Biochemist: The target is a deazaflavin-dependent oxidoreductase of the nitroreductase family, from an Anaerolineales bacterium.

Its sequence is: MEQQLDEGLKQDRTIDITTIGRTTGAKRRIEIWFFNIDGRIYITGSPGTRGWYANMLANPKITFHLKCTVRGDIPGRAYPVTDTKERQRVLLAIFDELDGDRDLDMWITRSPLVEVDPCMDKVEIC

The starting binder is a nanobody, numbered sequentially along its chain, as is the target: QVQLQESGGGLVQPGGSLRLSCAASGFVSNILNMRWYRQAPGEEREFVAFINLFDGYTNYADSVKGRFTISRDNGKNTLYLQMNSLKPEDTAVYFCVAKLRGGEESWGQGTQVTVSS

Structure prediction before any mutation:
């Protein structure tokens, strides 16, 4: 079970996540992509505001709902990536996985970017 | 494990318009990006248009830029190519292509577009 979930975090791309609504406190489930960069899990989006990002800033507890290669729910904790050099390094690695030519400066300054720490063994840490 | 079926091809006069559709079925959540290619008789396949499913980034071959528009529906299961101001040199079989996680590609059977008087 745990080993299969770890495999899903390495192989999958499309998941659902559940965040806690910033204003309402209600659970919000959405479909999104994640990126595994050197064993670390990231979520990002195009420059601009995102409800899921605002929710994570207010309450970092989330649930990963793996639904492709492996099915399972993993509690996790989101940590915003705010350092410009770190954002650049991570976004460049993400762009390497995506085809096309994107405005790196706009993404560094205006895209939401979080690192997610999945709590595979310990629910209370998340 | 993704199947693609193109439709919307046909015969049209120069200056006319066509809209191609590509219906995707099977394990569609594995699709990373989708493309249109075309192939005229005796020629190699030629890139036409690209869309990334993560952020909607699009790119076009110079020969079709400003005339063709790639898009997809809200359900993420159908890819479109709107072709305006068609020219005889646009005559080809048009293929829908999906790039899957893991690098594998899935190709449709193609739909014929003929631009002629």
């Amino acid at each position: 079970m745990e080993q299969q979930l770890d495999e899903g975090l390495k192989q999958d791309r499309t998941i659902d996540i559940t965040t806690i609504g910033r204003t309402t406190g209600a659970k919000r489930r959405i479909e999104i992509w994640f990126f595994n960069i050197d064993g670390r899990i990231y979520i990002t989006g195009s420059p601009g505001t995102r409800g899921w990002y605002a929710n994570m800033l207010a309450n970092p507890k989330i649930t990963f709902h793996l639904k492709c290669t492996v099915r399972g729910d993993i509690p996790g904790r989101a940590y915003p990536v705010t350092d410009t050099k770190e954002r650049q390094r991570v976004l460049l690695a993400i762009f390497d996985e995506l085809d096309g030519d994107r405005d790196l400066d706009m993404w560094i300054t205006r895209s939401p970017l979080v690192e997610v720490d999945p709590c595979m063994d310990k629910v209370e840490i998340c | 494990q993704v199947q693609l079926q193109e439709s919307g091809g046909g015969l049209v006069q120069p200056g006319g318009s066509l809209r191609l559709s590509c219906a995707a079925s099977g394990f569609v959540s594995n699709i990373l990006n989708m493309r249109w290619y075309r192939q005229a008789p005796g020629e190699e396949r030629e890139f036409v248009a690209f869309i990334n499913l993560f952020d909607g980034y699009t790119n076009y071959a110079d020969s079709v830029k400003g005339r063709f528009t790639i898009s997809r529906d809200n359900g993420k299961n159908t890819l479109y190519l709107q072709m305006n101001s068609l020219k005889p040199e646009d005559t080809a079989v048009y293929f829908c292509v999906a790039k899957l996680r893991g690098g594998e590609e899935s190709w449709g059977q193609g739909t014929q577009v003929t631009v002629s008087s």

What is the site like?

Structural biologist: The target offers a hydrophobic patch around Trp33, Phe35, Leu98 and Trp107, along with charged residues in the stretches from Lys10 to Arg13 and Asp96 to Arg102. All the structures and binding effects here come from computation, not measurement.

Biochemist: What does N30S do in the binder's CDR1?

Structural biologist: Asn30 has no lasting contact with the target, and predicted binding is essentially unchanged. Serine finds no steady partner either, which probably explains it. The starting design remains the current lead.

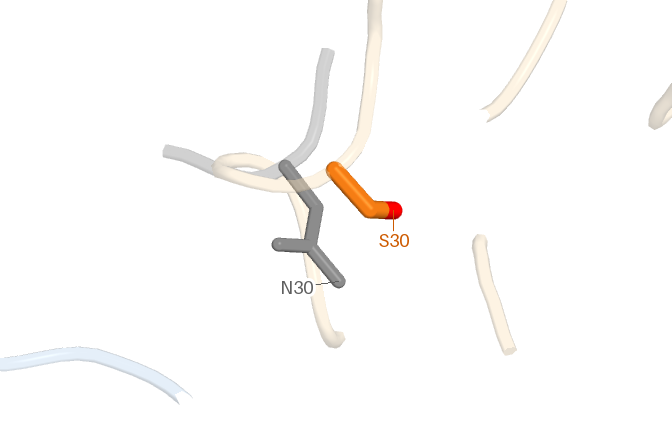
N30S, with the old side chain gray and the new orange; target residues, blue in other close-ups, are too distant to appear. Only one of the repeated predictions is pictured each time, with dashes for its possible hydrogen bonds; only those that persist from model to model count as bonds in the text.

Biochemist: And D55S, in CDR2?

Structural biologist: Asp55 forms a salt bridge with target Arg102. The mutant is expected to be a far weaker binder. It cannot be placed reliably on the target, but losing the charge pair is a plausible cause.

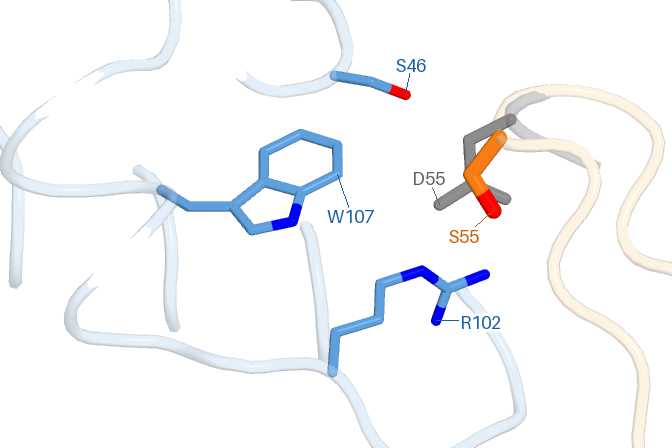
D55S overlaid on the earlier pose, with target Ser46, Arg102 and Trp107.

Biochemist: What about F54L next door?

Structural biologist: Phe54 nestles among target Trp33, Phe35, Thr44, Leu98 and Trp107. Leucine is computed to be highly unfavorable. No dependable pose emerges; presumably a smaller, branched side chain cannot replace a flat ring in these aromatic surroundings.

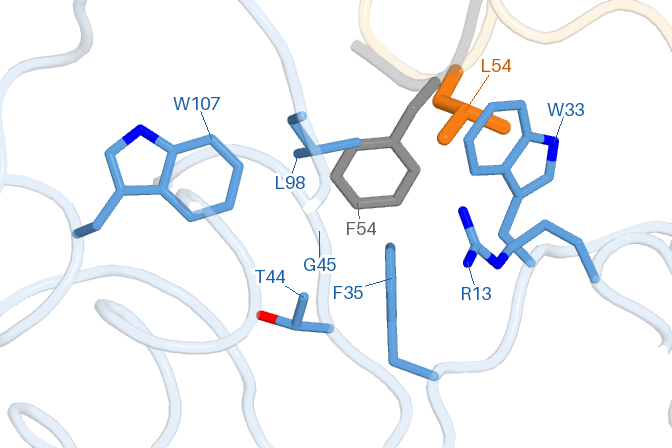
F54L overlaid on the earlier pose, with target Trp33, Phe35, Leu98 and Trp107.

Biochemist: How does R101K fare in CDR3?

Structural biologist: Arg101 hydrogen-bonds to the target backbone from Lys10 to Asp12, but also lies against the like-charged Arg13. This mutant is predicted to bind more tightly and becomes the current lead. Lysine still touches target Gln11 and Asp12 and gains a salt bridge to Glu97. Trading repulsion for attraction seems to outweigh the lost hydrogen bonds.

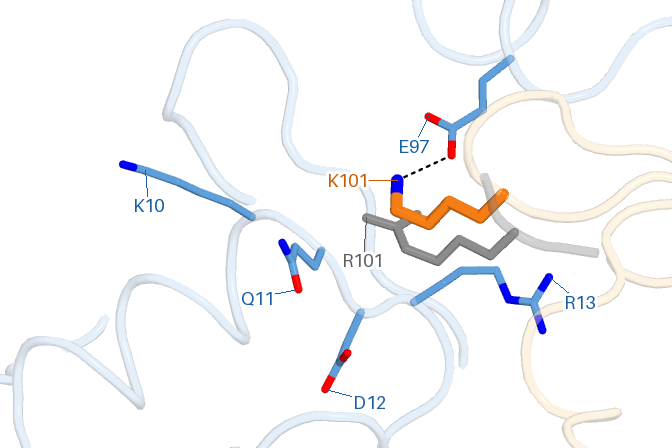
R101K with target Gln11, Asp12, Arg13 and Glu97.

Biochemist: What if S29G and F54Y come together?

Structural biologist: Ser29's backbone hydrogen-bonds to target Arg13 and Thr14, while Phe54 occupies the hydrophobic patch. Predicted binding is sharply reduced, and the bound arrangement is uncertain. Glycine may loosen CDR1, or tyrosine's hydroxyl may be awkward to bury; the effects cannot be separated.

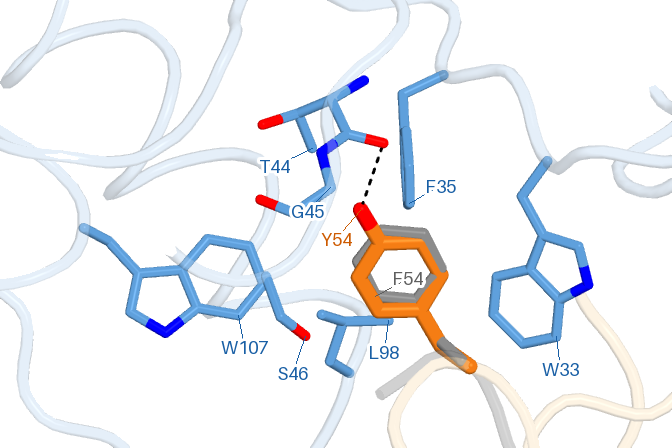
F54Y with target Trp33, Phe35, Thr44, Leu98 and Trp107.

Biochemist: And L32E, in CDR1?

Structural biologist: Leu32 rests against target Arg13 and Trp33. The substitution is predicted to be neutral, so leucine stays. Glutamate keeps both contacts and forms a salt bridge with Arg13, and new hydrogen bonds appear elsewhere. However, binder Asn52 loses its bond to target Leu98 and binder Leu53 leaves Trp33, so gains and losses may cancel.

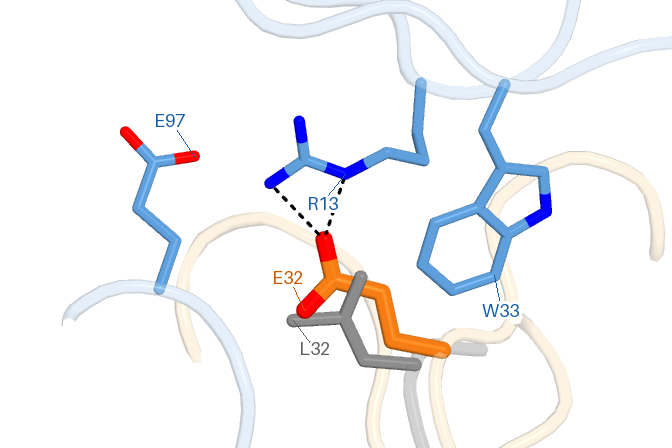
L32E with target Arg13, Trp33 and Glu97.

Biochemist: What does F54L do with Lys101 now in the binder?

Structural biologist: Phe54 has the same neighbors as before, and leucine is again predicted to be strongly deleterious, with no trustworthy pose. The apparent need for the ring holds in both backgrounds.

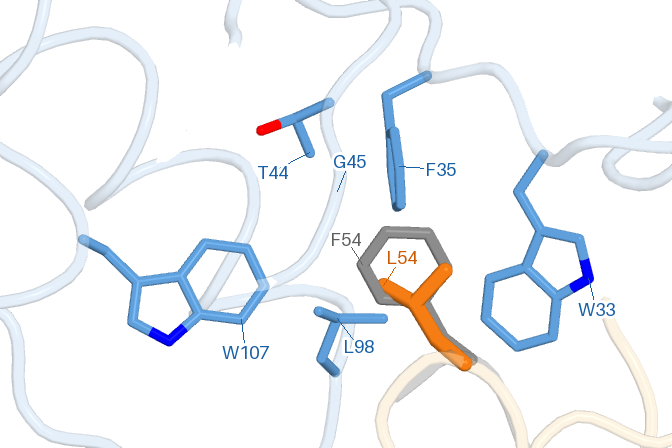
F54L with target Trp33, Phe35, Leu98 and Trp107.

Biochemist: How about K101Y?

Structural biologist: Lys101 touches target Gln11 and Asp12 and pairs with Glu97. The mutant is expected to be a weaker binder. Tyrosine lies against Gln11 and Arg13 but cannot form the salt bridge, the likeliest cost. Binder Phe27 and Leu53 also lose contact with target Cys68 and Trp33, respectively.

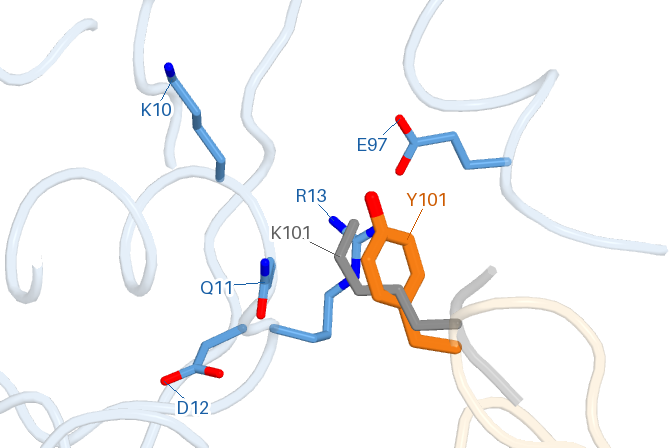
K101Y with target Gln11, Asp12, Arg13 and Glu97.

Biochemist: And F27Q combined with D55Q?

Structural biologist: Phe27, in CDR1, leans on target Cys68 and Thr69; Asp55 pairs with target Arg102 and touches Trp107. This mutant is predicted to bind far more weakly and has no clear placement. Given D55S, losing the charge could be enough, though Gln27 may contribute.

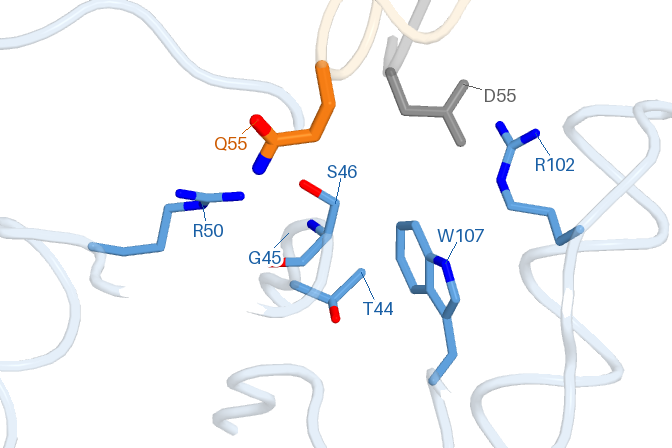
D55Q with target Ser46, Arg50, Arg102 and Trp107.

Biochemist: What happens with F50H, in CDR2?

Structural biologist: Phe50 sits against target Asp99. Predicted binding is greatly improved, making this the current lead. Histidine keeps that contact, and its polar ring probably suits a carboxylate better. Binder Asn33 and Lys99 gain hydrogen bonds to the backbone of target Leu98 and Glu97, respectively, and binder Leu32 reaches Glu97. These apparently outweigh the CDR1 contacts lost with target Cys68 and Thr14.

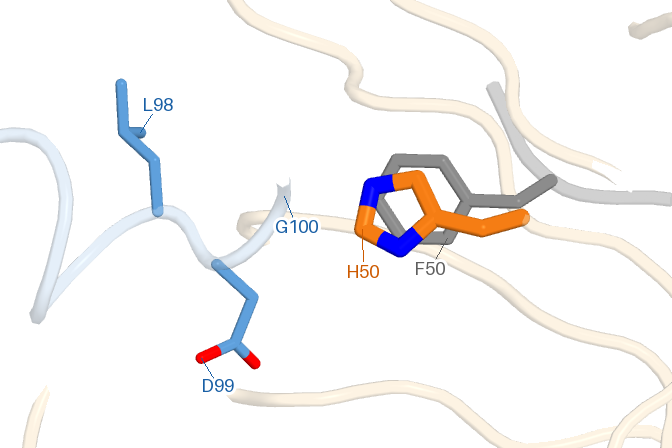
F50H with target Leu98, Asp99 and Gly100.

Biochemist: What about N30S together with N52S?

Structural biologist: Asn30 only grazes target Gln11 and Arg13, while Asn52, in CDR2, touches target Leu98 and hydrogen-bonds to its backbone. The pair is computed to be favorable, and both join the current lead. Ser30 just brushes Arg13, whereas Ser52 hydrogen-bonds to target Arg102. Binder Lys101 also loses contact with target Asp12 and Arg13. The new bond may explain the gain, but no mutant isolates N52S.

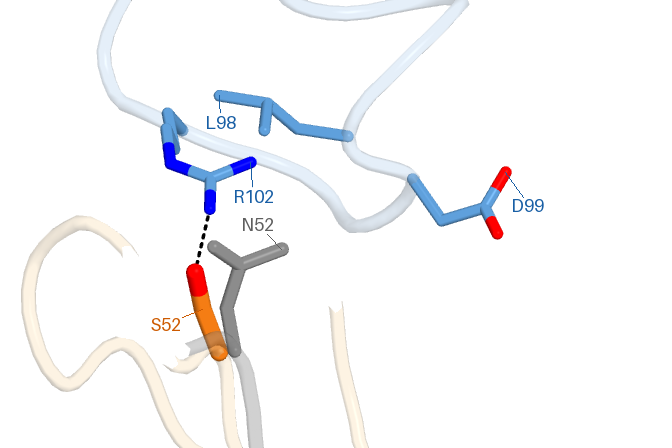
N52S with target Leu98, Asp99 and Arg102.

Biochemist: How does F27M compare?

Structural biologist: Phe27 lies against target Cys68 and Thr69. Predicted binding is about the same, and phenylalanine is retained. Methionine makes no persistent contact, suggesting that this packing adds little.

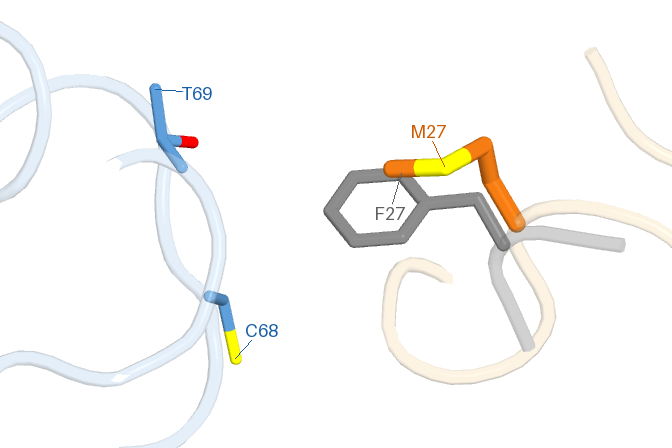
F27M with target Cys68 and Thr69.

Biochemist: And S29M?

Structural biologist: Ser29 hydrogen-bonds through its backbone to target Arg13. Methionine is predicted to be strongly deleterious. Its backbone bonds to target Thr14 instead, and it touches Thr14, Lys67 and Cys68. Binder Ile31 and Leu32 lose their hold on Arg13, Leu32 leaves target Glu97, and binder Lys101 comes close to Arg13's positive charge. The extra bulk seems to shift the loop.

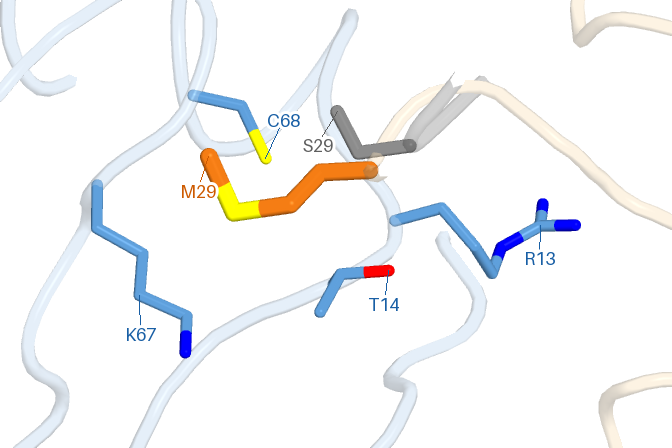
S29M with target Arg13, Thr14, Lys67 and Cys68.

Biochemist: What do N33S and Y57W do together?

Structural biologist: Asn33, in CDR1, hydrogen-bonds to target Asp99 and the Leu98 backbone. Tyr57, in CDR2, lies along target Gly100 to Arg102 and bonds to the Asp101 backbone. The mutant is expected to be a much weaker binder. Ser33 scarcely reaches Asp99, and binder Leu32 and Lys99 let go of target Glu97, while Trp57 keeps most of tyrosine's contacts. That hints at the shortened residue 33, though neither substitution is tested alone.

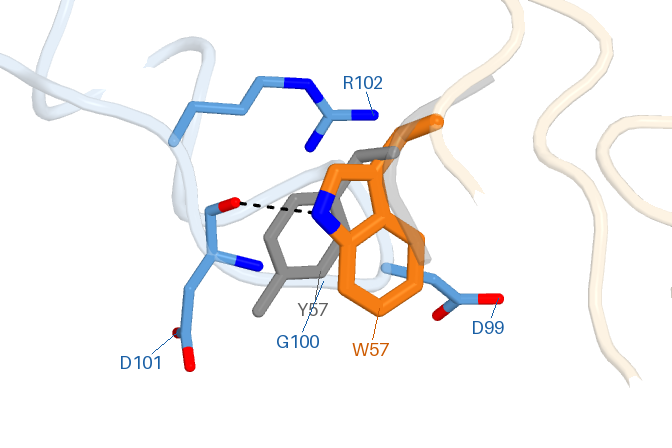
Y57W with target Asp99, Gly100, Asp101 and Arg102.

Biochemist: What about S29V?

Structural biologist: The current lead still has Ser29's backbone bonded to target Arg13. Valine is computed to be very unfavorable. Like methionine, it switches that bond to target Thr14 and touches Cys68. Binder Ile31, Leu32 and Asn33 lose contacts with target Arg13, Glu97 and Leu98, respectively, and binder Lys101 again nears Arg13. Even modest hydrophobic bulk appears to displace CDR1.

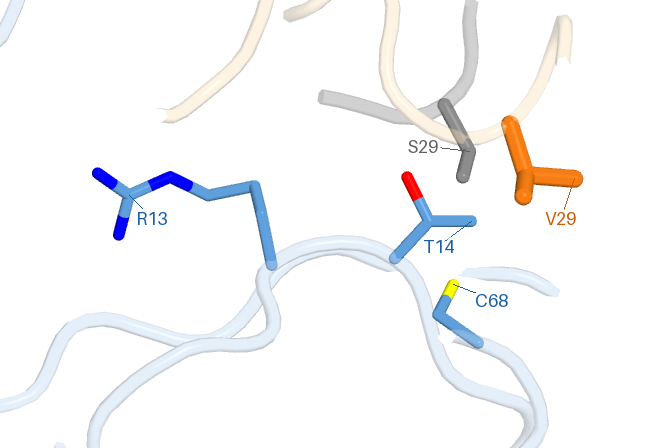
S29V with target Arg13, Thr14 and Cys68.

Biochemist: And Y57N?

Structural biologist: Tyr57 covers target Gly100 to Arg102 and bonds to the Asp101 backbone. The substitution is predicted to be neutral and is not carried forward. Asparagine preserves the hydrogen bond and the Arg102 contact, so the ring is probably dispensable.

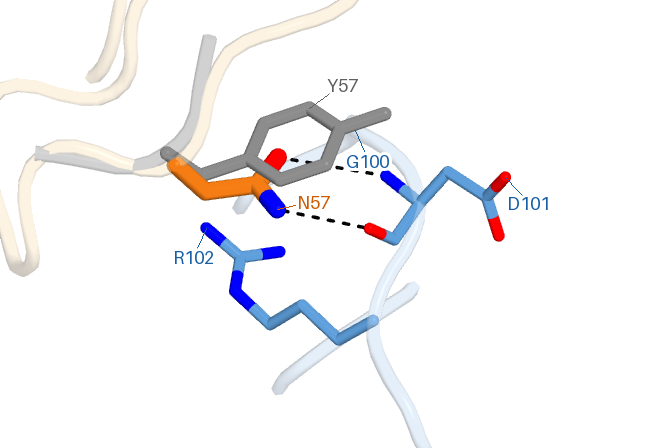
Y57N with target Gly100, Asp101 and Arg102.

Biochemist: Which design comes out best overall?

Structural biologist: The one carrying N30S, F50H, N52S and R101K, which is predicted to bind far more tightly than the starting nanobody and has a confidently modelled interface.

Its sequence is: QVQLQESGGGLVQPGGSLRLSCAASGFVSSILNMRWYRQAPGEEREFVAHISLFDGYTNYADSVKGRFTISRDNGKNTLYLQMNSLKPEDTAVYFCVAKLKGGEESWGQGTQVTVSS

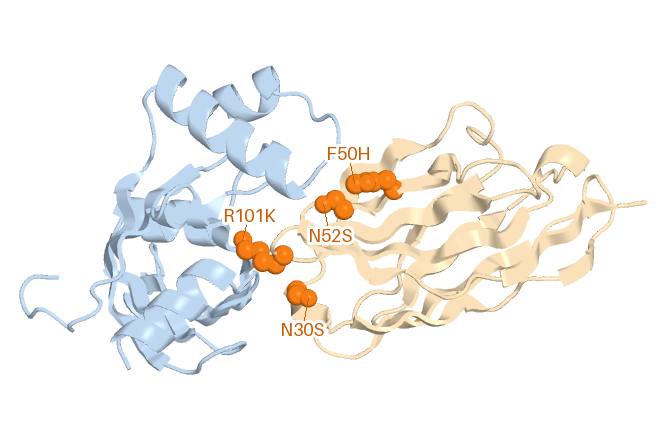
The final complex, with the target pale blue, the binder pale orange and the substituted side chains as orange spheres.

Biochemist: So what does this target want from a binder?

Structural biologist: The predictions favor phenylalanine at binder position 54, filling the hydrophobic patch, and polar partners for the target's Glu97 to Arg102 stretch. Binder Asp55 and Ser52 engage target Arg102; binder His50, Asn33 and Lys99 gather around target Asp99; and binder Lys101 pairs with target Glu97, faring better than arginine or tyrosine. They also favor a small serine at binder position 29, which seems to keep the CDR1 backbone against target Arg13.

Binder positions 27, 30, 32 and 57 look more tolerant, at least of the single substitutions tried. The predictions argue against leucine at 54, removing the charge at 55 or 101, and larger hydrophobic residues at 29, even when these add contacts of their own.